# Side-chain swaps at the interface of a nanobody and Cas2

The starting design is a 116-residue nanobody modelled against a helical, lysine- and arginine-rich face of the CRISPR-associated endoribonuclease Cas2 from an unclassified member of the Bacteroidota. Nothing was assayed: all structures and all effects on binding are computed predictions.

Target sequence: MNNVIIVTYDISNNKTRTHFSKFLEKYGVRVQFSVYEIQNSKRILDIVQNAIQAKFKKRFESGDSVYLFKANHNDTIRYGSAALIDKDLIIL

Starting binder sequence: EVKLVESGGGLVQPGGSLRLSCAASGSVSQFDIMGWYRQTPGKQRDLVADILDDGDAFYGDSVKGRFTISRDNTKNTVYLQMNSLKPEDTAVYYCYGDDDVTPQYWGQGTQVTVSS

The predicted pose of the binder on its target:
């Protein structure tokens, strides 16, 4: 699978942010403080979107946001510690 | 197999109180969120309240200030203290739990009736 989903968020409430990051760790790899990479699969996307709708969205404050971007893993340009996650072991 | 078992429903006069309980059985797994929805005939289930495993609670507007949700993580049990009950609170109350898997776990429902 060359395509992945990048989940990036800006959540101001500390408890909500911590809970969201712990949730994402079950389904993906943290690539930056508020950025996760997850598989582009319908099942995982459904789980993540349903959790946002059922648990997290109601707890957002004004200005909070979550984005899910589709990205091609092999076309991503990486610098620094990001270059370490460009391993074949993640792609399967 | 996980089952959610509700108790504490019944008939109460307006202004009265009830306490609902819901215990998860058959698993020591922890739910990230537990809570209560309610449903009147012909309508969708409405959120009453829910609570995260760290105690962060959220309430529907119609019950805020009157209802209090709490949970005991060691017993996988959620409670709903309902005070100052009104006839419009009459509904079937459903316990639910979510451990990130879809579909969510739901209880069988317990009837709360507030007679005028």
């Amino acid at each position: 699978m060359n395509n992945v989903i990048i989940v990036t968020y800006d959540i101001s409430n500390n408890k909500t942010r911590t809970h969201f990051s712990k949730f994402l760790e079950k389904y993906g790899v943290r690539v930056q403080f508020s950025v996760y990479e997850i598989q582009n699969s319908k099942r995982i996307l459904d789980i993540v979107q349903n959790a946002i709708q059922a648990k997290f969205k109601k707890r957002f404050e004004s200005g909070d946001s979550v984005y899910l971007f589709k990205a091609n893993h092999n076309d991503t340009i990486r610098y620094g510690s990001a270059a370490l996650i460009d391993k074949d072991l993640i792609i399967l | 197999e996980v089952k959610l078992v509700e108790s504490g429903g019944g008939l109460v006069q307006p202004g009265g109180s009830l306490r609902l309980s819901c215990a998860a059985s058959g698993s020591v797994s922890q739910f990230d969120i537990m809570g209560w929805y309610r449903q009147t005939p012909g309508k969708q289930r409405d959120l009453v309240a829910d609570i995260l495993d760290d105690g962060d609670a959220f309430y529907g507007d119609s019950v805020k200030g009157r209802f209090t949700i709490s949970r005991d993580n060691t017993k996988n049990t959620v409670y709903l203290q309902m005070n100052s009950l009104k006839p419009e609170d009459t509904a079937v109350y459903y316990c639910y739990g979510d451990d990130d898997v879809t579909p969510q776990y739901w209880g069988q429902g317990t009837q709360v009736t507030v007679s005028s």

Residues are numbered sequentially along each chain, without an antibody numbering scheme. In the binder's CDR1, D32 forms salt bridges with target K26 and K55, and I33 rests on K55. In CDR2, D50 pairs with target K58 and R59, and D56 with R59. Around these charges, binder L52 lies against target H19 and R59, binder F58 against K58 and R59, and framework L47 against K58. From CDR3, D100 touches target F23 and Y27 and pairs with K26 and K55.

Each variant is made from, and compared with, the best design so far, called the baseline.

## I33L and D100E

I33L with D100E is evaluated for its effect on binding, and the prediction is unfavorable. In the baseline, I33 leans on target K55 while D100 bridges K26 and K55. Both swaps preserve chemical character, yet the variant cannot be placed reliably on the target, so there are no new contacts to explain the result.

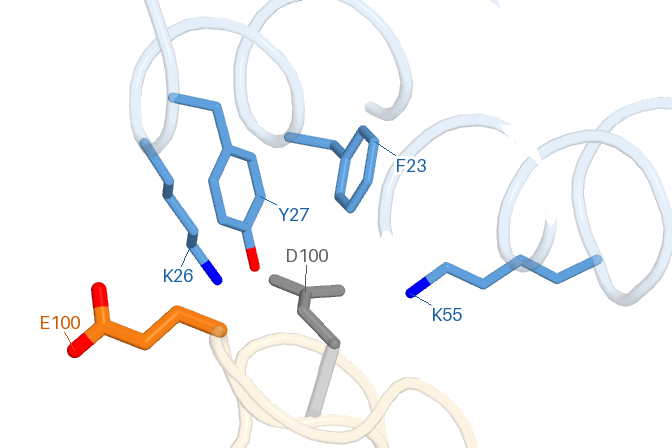
D100E beside target F23, K26, Y27 and K55, with the old side chain in gray, the new in orange and target residues in blue. The close-ups each come from a single predicted structure, whose polar contacts are dashed; some don't hold up in repeat predictions, and the text doesn't count them.

## A57P and D98V

A57P with D98V leaves the binder's predicted hold looser than the baseline's. Binder A57 only grazes target R59, as D98 does target K55. Proline restricts the backbone and valine removes a charge, but with the variant's placement uncertain, neither can be singled out.

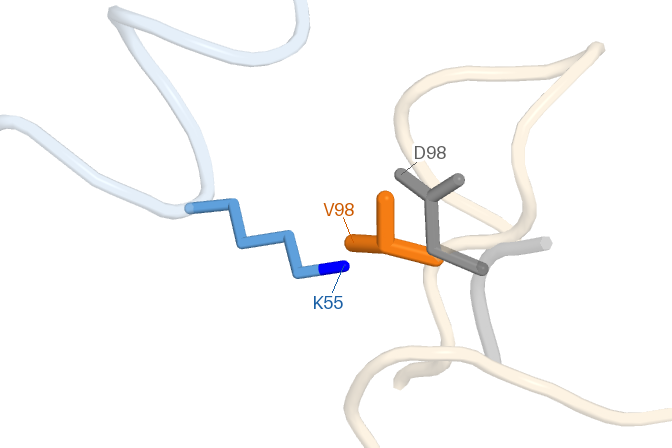
D98V beside target K55.

## D56S and D100N

With D56S and D100N, the modelled complex seems more loosely bound. Both swaps neutralize binder carboxylates, one paired with target R59 and the other with K26 and K55. Losing those salt bridges is a plausible cause, although no dependable structure emerges to confirm it.

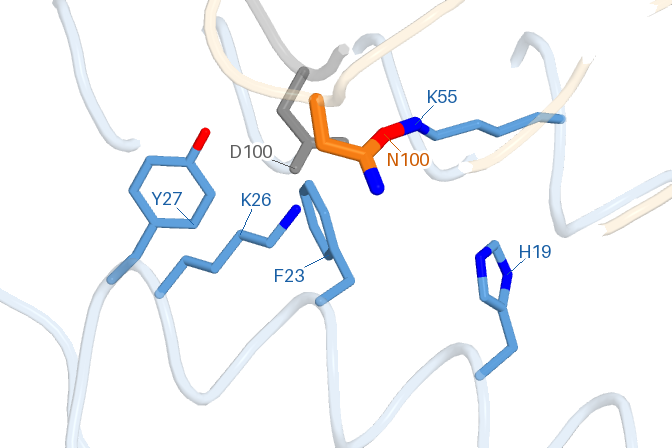
D100N among target H19, F23, K26, Y27 and K55.

## D50Y and L52T

The computed effect of D50Y with L52T on binding is unfavorable. Tyrosine puts a bulky neutral ring where D50 pairs with target K58 and R59, and threonine offers less nonpolar surface than L52 to target H19 and R59. Either change could explain why the variant finds no convincing position. The starting design remains the baseline.

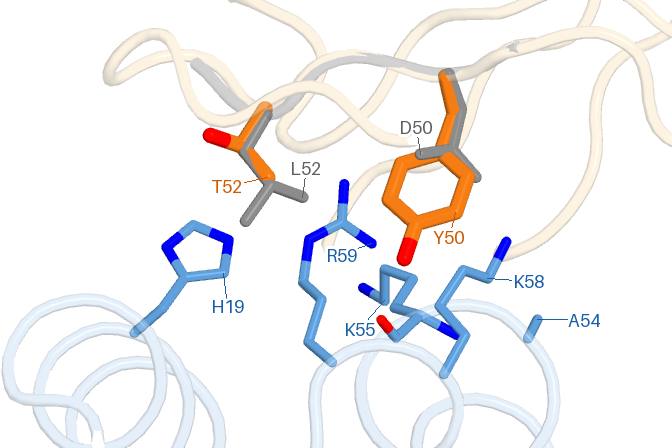
D50Y and L52T laid onto the earlier design's pose, near target H19, K58 and R59.

## L52W, A57P and D100E

L52W, A57P and D100E together leave the predicted hold far tighter. Binder W52 keeps leucine's contacts with target H19 and R59 and also reaches target F56, while P57, like alanine, merely brushes R59. Binder E100 retains the salt bridge to target K26, packs against that lysine and makes a backbone hydrogen bond to Y27, but lets go of F23 and K55. Elsewhere, binder D98 settles against target K55, and D32 loses its bridge to K26.

The broad indole of W52 is an attractive explanation, since it suits a patch of aromatic side chains and the other two swaps have each appeared in a poorer variant. No variant isolates it, however. All three swaps enter the baseline.

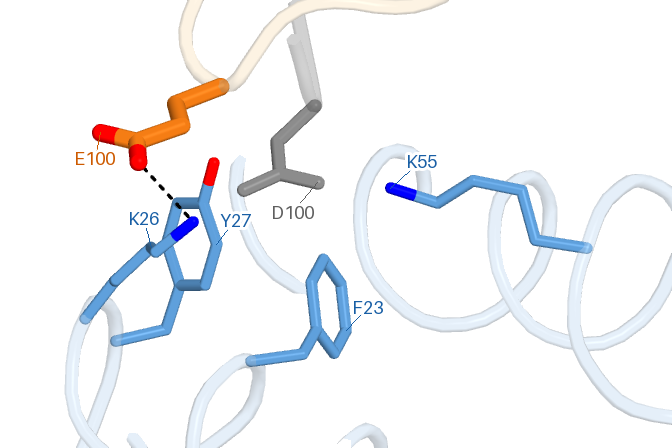
D100E with target F23, K26, Y27 and K55.

## I51L, P57Y and E100K

With I51L, P57Y and E100K, the complex is predicted to be far more loosely bound. Binder I51 and P57 have only marginal contact with target R59, whereas E100 pairs with target K26. A lysine at 100 would face a like charge, making repulsion a reasonable suspect, though the variant yields no trustworthy pose.

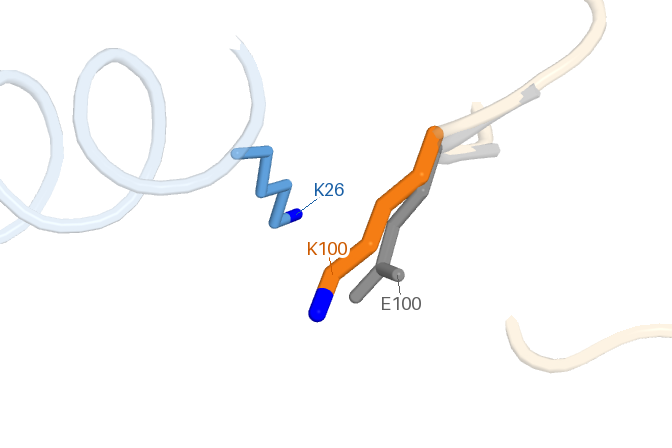
E100K laid onto the earlier design's pose, beside target K26.

## F58E and Y96T

For F58E with Y96T, the predicted effect on binding is strongly unfavorable. The ring of binder F58 lies along target K58 and R59, while Y96 has no consistent target contact. Although glutamate complements those charges, the variant has no well-defined placement. Lost packing at 58 or a disturbance of the nanobody's own structure at 96 could be responsible.

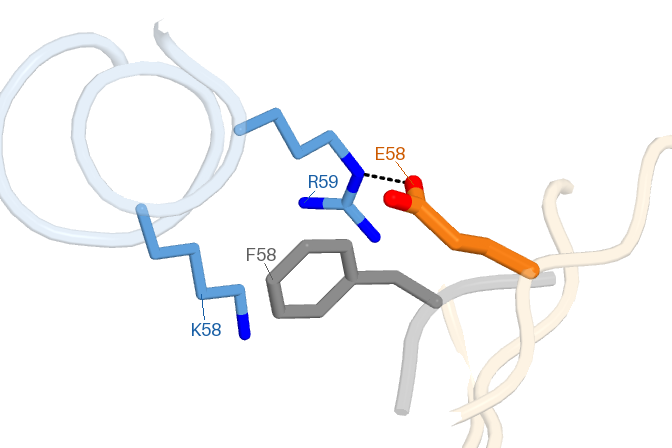
F58E beside target K58 and R59.

## I33D and D56Q

I33D with D56Q leaves the modelled hold looser. Binder D33 scarcely reaches target K55, on which isoleucine rests. Binder Q56 still touches target K15 but loses aspartate's salt bridge and backbone hydrogen bond to R59. In addition, binder D98 leaves target K55 and E100 loses its bond to target Y27. A new contact between W52 and target T16 apparently does not compensate.

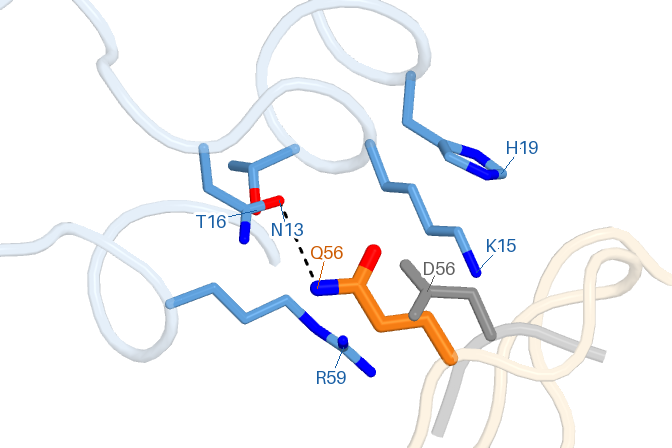
D56Q among target N13, K15, T16, H19 and R59.

## D98V and V101E

With D98V and V101E, the modelled complex seems more tightly bound. Binder V98 covers target A54 as well as K55, a sensible setting for valine beside a methyl group and the hydrocarbon stem of a lysine. Binder D32 gains packing against K55, and Y96 a hydrogen bond to target K58. Like the valine it replaces, E101 has no stable partner in this model, though its charge may suit the basic surface. Both swaps are carried forward, with their contributions unresolved.

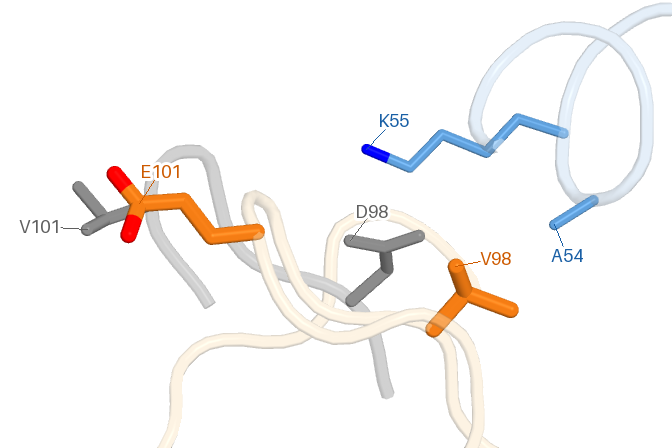
D98V and V101E with target A54 and K55.

## T102A and P103V

T102A with P103V is assessed for binding, and the computed call is favorable. Whereas T102 makes no lasting contact, A102 sits against target N50 and A51, and binder E100 regains its backbone hydrogen bond to target Y27. Position 103 has no steady contact before or after. The small alanine may let CDR3 approach the helix, and removing proline may free the loop to do so. Both swaps join the baseline.

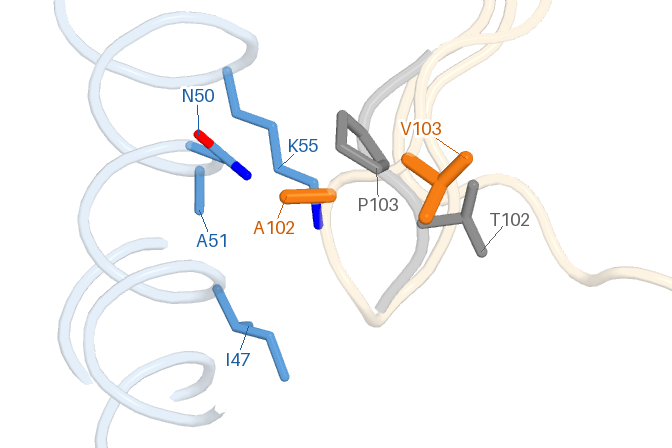
T102A and P103V near target I47, N50, A51 and K55, with the old binder laid onto the new pose.

## D54T and P57E

D54T with P57E leaves the expected hold far looser. Binder T54 packs against target H19, which aspartate only skims, while E57 loses proline's faint contact with target R59. Although W52 gains contact with R59, binder D56 loses both its salt bridge and its backbone hydrogen bond to that arginine, and E100 its bond to target Y27. The swaps flank D56, so they may unsettle the loop that presents it.

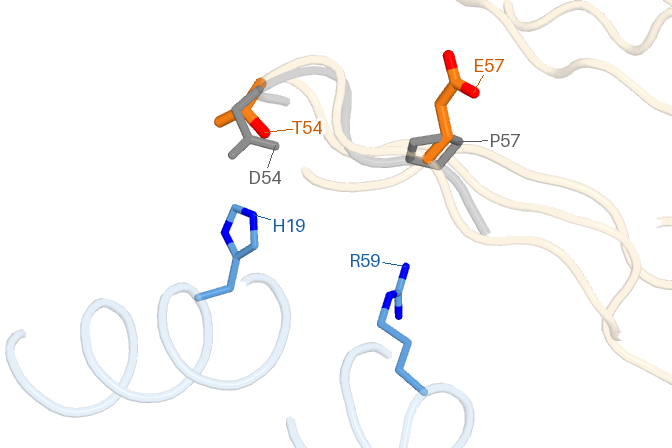
D54T and P57E with target H19 and R59.

## D50L and P57L

With D50L and P57L, the computed complex seems much more loosely bound. Leucine cannot reproduce the salt bridges from binder D50 to target K58 and R59, and no reliable pose is found. This echoes the variant containing D50Y and suggests that the acid matters, although replacing P57, which hardly meets the target, may also alter the loop.

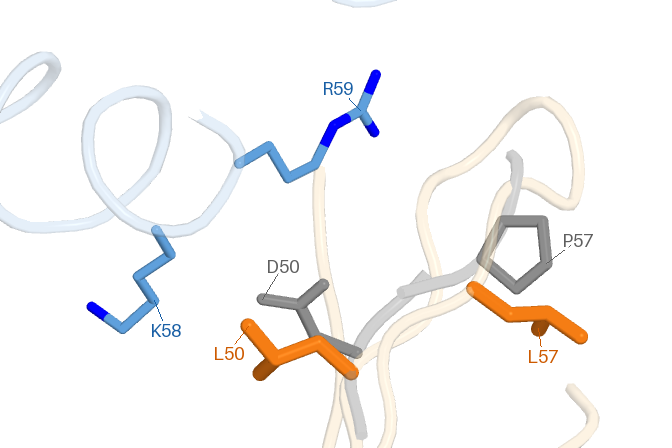
D50L and P57L with target K58 and R59.

## D32E, W52P and D99F

The binding prediction for D32E, W52P and D99F is strongly unfavorable. All three original residues engage target K55: D32 by a salt bridge, D99 by a backbone hydrogen bond and W52 by packing that extends to target H19 and F56. Proline cannot supply that aromatic surface and may distort CDR2, but the variant's position is too uncertain to trace the cause.

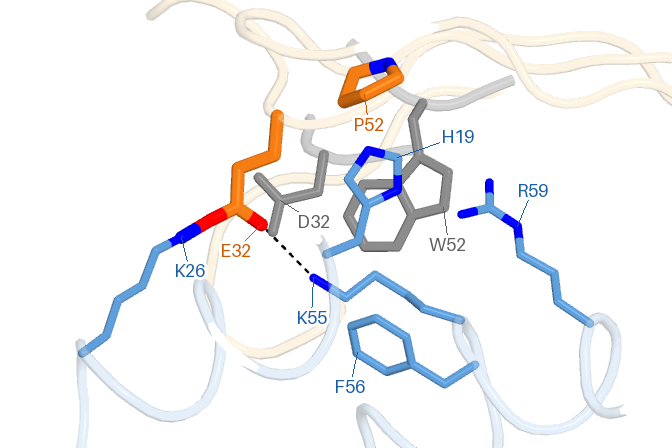
W52P and D32E among target H19, K26, K55, F56 and R59.

## D54L and Q104I

D54L with Q104I loosens the predicted hold relative to the baseline. Binder L54 loses a glancing contact with target H19, and I104 rests on target A54 just as glutamine does. These contacts do not explain the decline, though removing a negative charge near a basic surface might contribute.

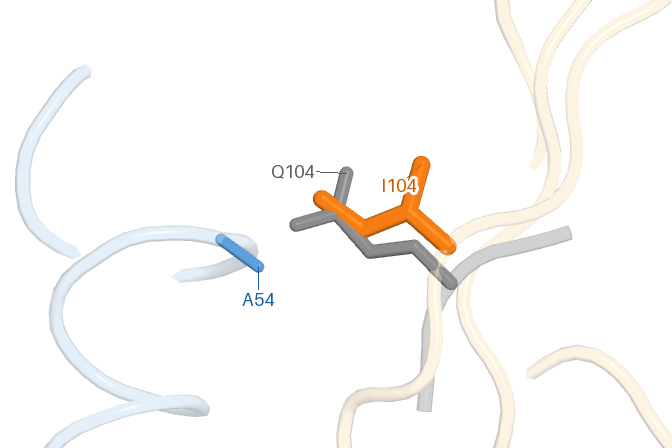
Q104I beside target A54.

## I33L, W52F and F58N

With I33L, W52F and F58N, the modelled complex seems about as tightly bound. Binder L33 keeps the contact with target K55, and F52 still covers target H19 and F56 while exchanging K55 for R59. Binder N58 retains R59 but releases target K58, which gains a hydrogen bond to binder Y37. A smaller aromatic ring at 52 thus appears adequate in this combination. The baseline is unchanged.

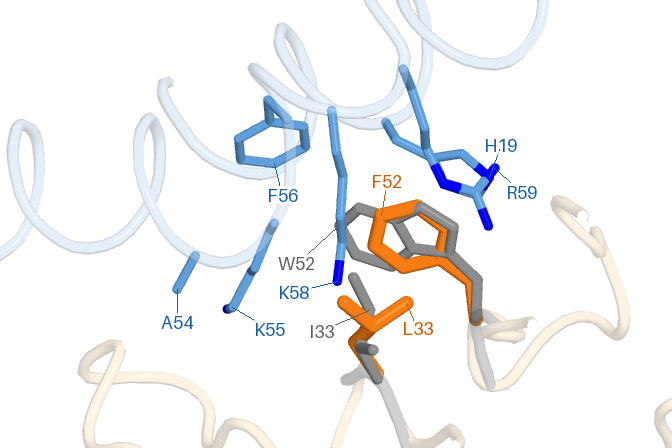
W52F and I33L near target H19, K55, F56 and R59.

## D56G, F58L and V98I

D56G, F58L and V98I are evaluated together, and the predicted effect on binding is roughly neutral. Binder L58 and I98 preserve their predecessors' packing. Binder G56 keeps the backbone hydrogen bond to target R59 but gives up the salt bridge and the contacts with K15 and H19, while E100 loses its bond to target Y27. New contacts may offset this: binder D50 makes a backbone hydrogen bond to R59, and W52 reaches K15 and R59. These swaps are not retained.

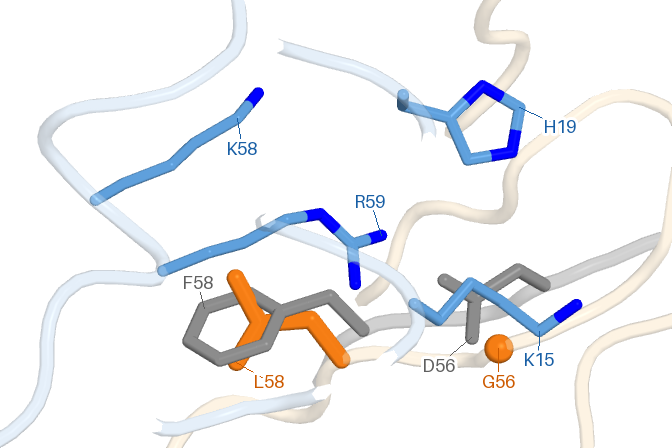
D56G and F58L with target K15, H19, K58 and R59.

## W52M and A102F

W52M with A102F leaves the computed hold far looser. Binder M52 touches target H19, K55 and R59 but no longer F56. Binder F102 adds target F23 and K55 to alanine's contacts, yet binder V98 and D99 lose their interactions with K55, and E100 its bond to Y27. The larger side chain may push CDR3 out of place, although the loss of the ring at 52 could matter as much.

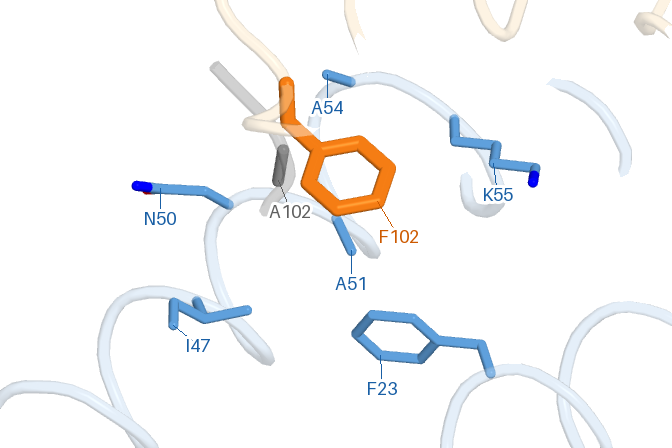
A102F among target F23, I47, N50, A51, A54 and K55.

## The final design and what the predictions favor

The best design overall carries L52W, A57P, D98V, D100E, V101E, T102A and P103V. It is predicted to bind far better than the starting design, with moderate confidence in the modelled interface.

Final binder sequence: EVKLVESGGGLVQPGGSLRLSCAASGSVSQFDIMGWYRQTPGKQRDLVADIWDDGDPFYGDSVKGRFTISRDNTKNTVYLQMNSLKPEDTAVYYCYGVDEEAVQYWGQGTQVTVSS

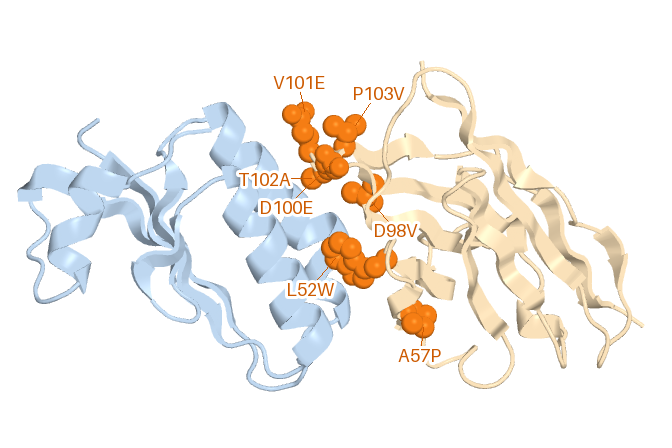
The final complex, with the target in pale blue, the binder in pale orange and side chains that differ from the start as orange spheres.

The predictions favor a binder that meets this basic face with both acids and nonpolar packing, especially around target K55, K58 and R59. In CDR2, this means aspartate at 50 to pair with K58 and R59, and an aromatic ring at 52, tryptophan or apparently phenylalanine, against target H19 and F56. At binder 56, the backbone hydrogen bond to R59 may matter more than the charge, since the glycine variant keeps it and holds level while the glutamine variant loses it and declines. Binder 58 accepts phenylalanine, leucine or asparagine in the combinations tried.

Around target K55, the favored arrangement has binder D32, aliphatic side chains at 33 and 98, and the backbone hydrogen bond of D99. Further along CDR3, E100 bonds to target Y27, a small residue at 102 fits against target N50 and A51, and in the final model E101 pairs with target R43 and touches I47.

The predictions disfavor variants that remove the acid at binder 50, neutralize or reverse it at 100, give up the ring at 52, or put a bulky group at 102. Added negative charge is no general remedy, as variants with new acids at 33, 57 or 58 all fare worse. Because every swap is tested alongside others, these preferences remain inferences that depend on context: A57P, D98V and D100E each appear in both a poorer variant and the final design.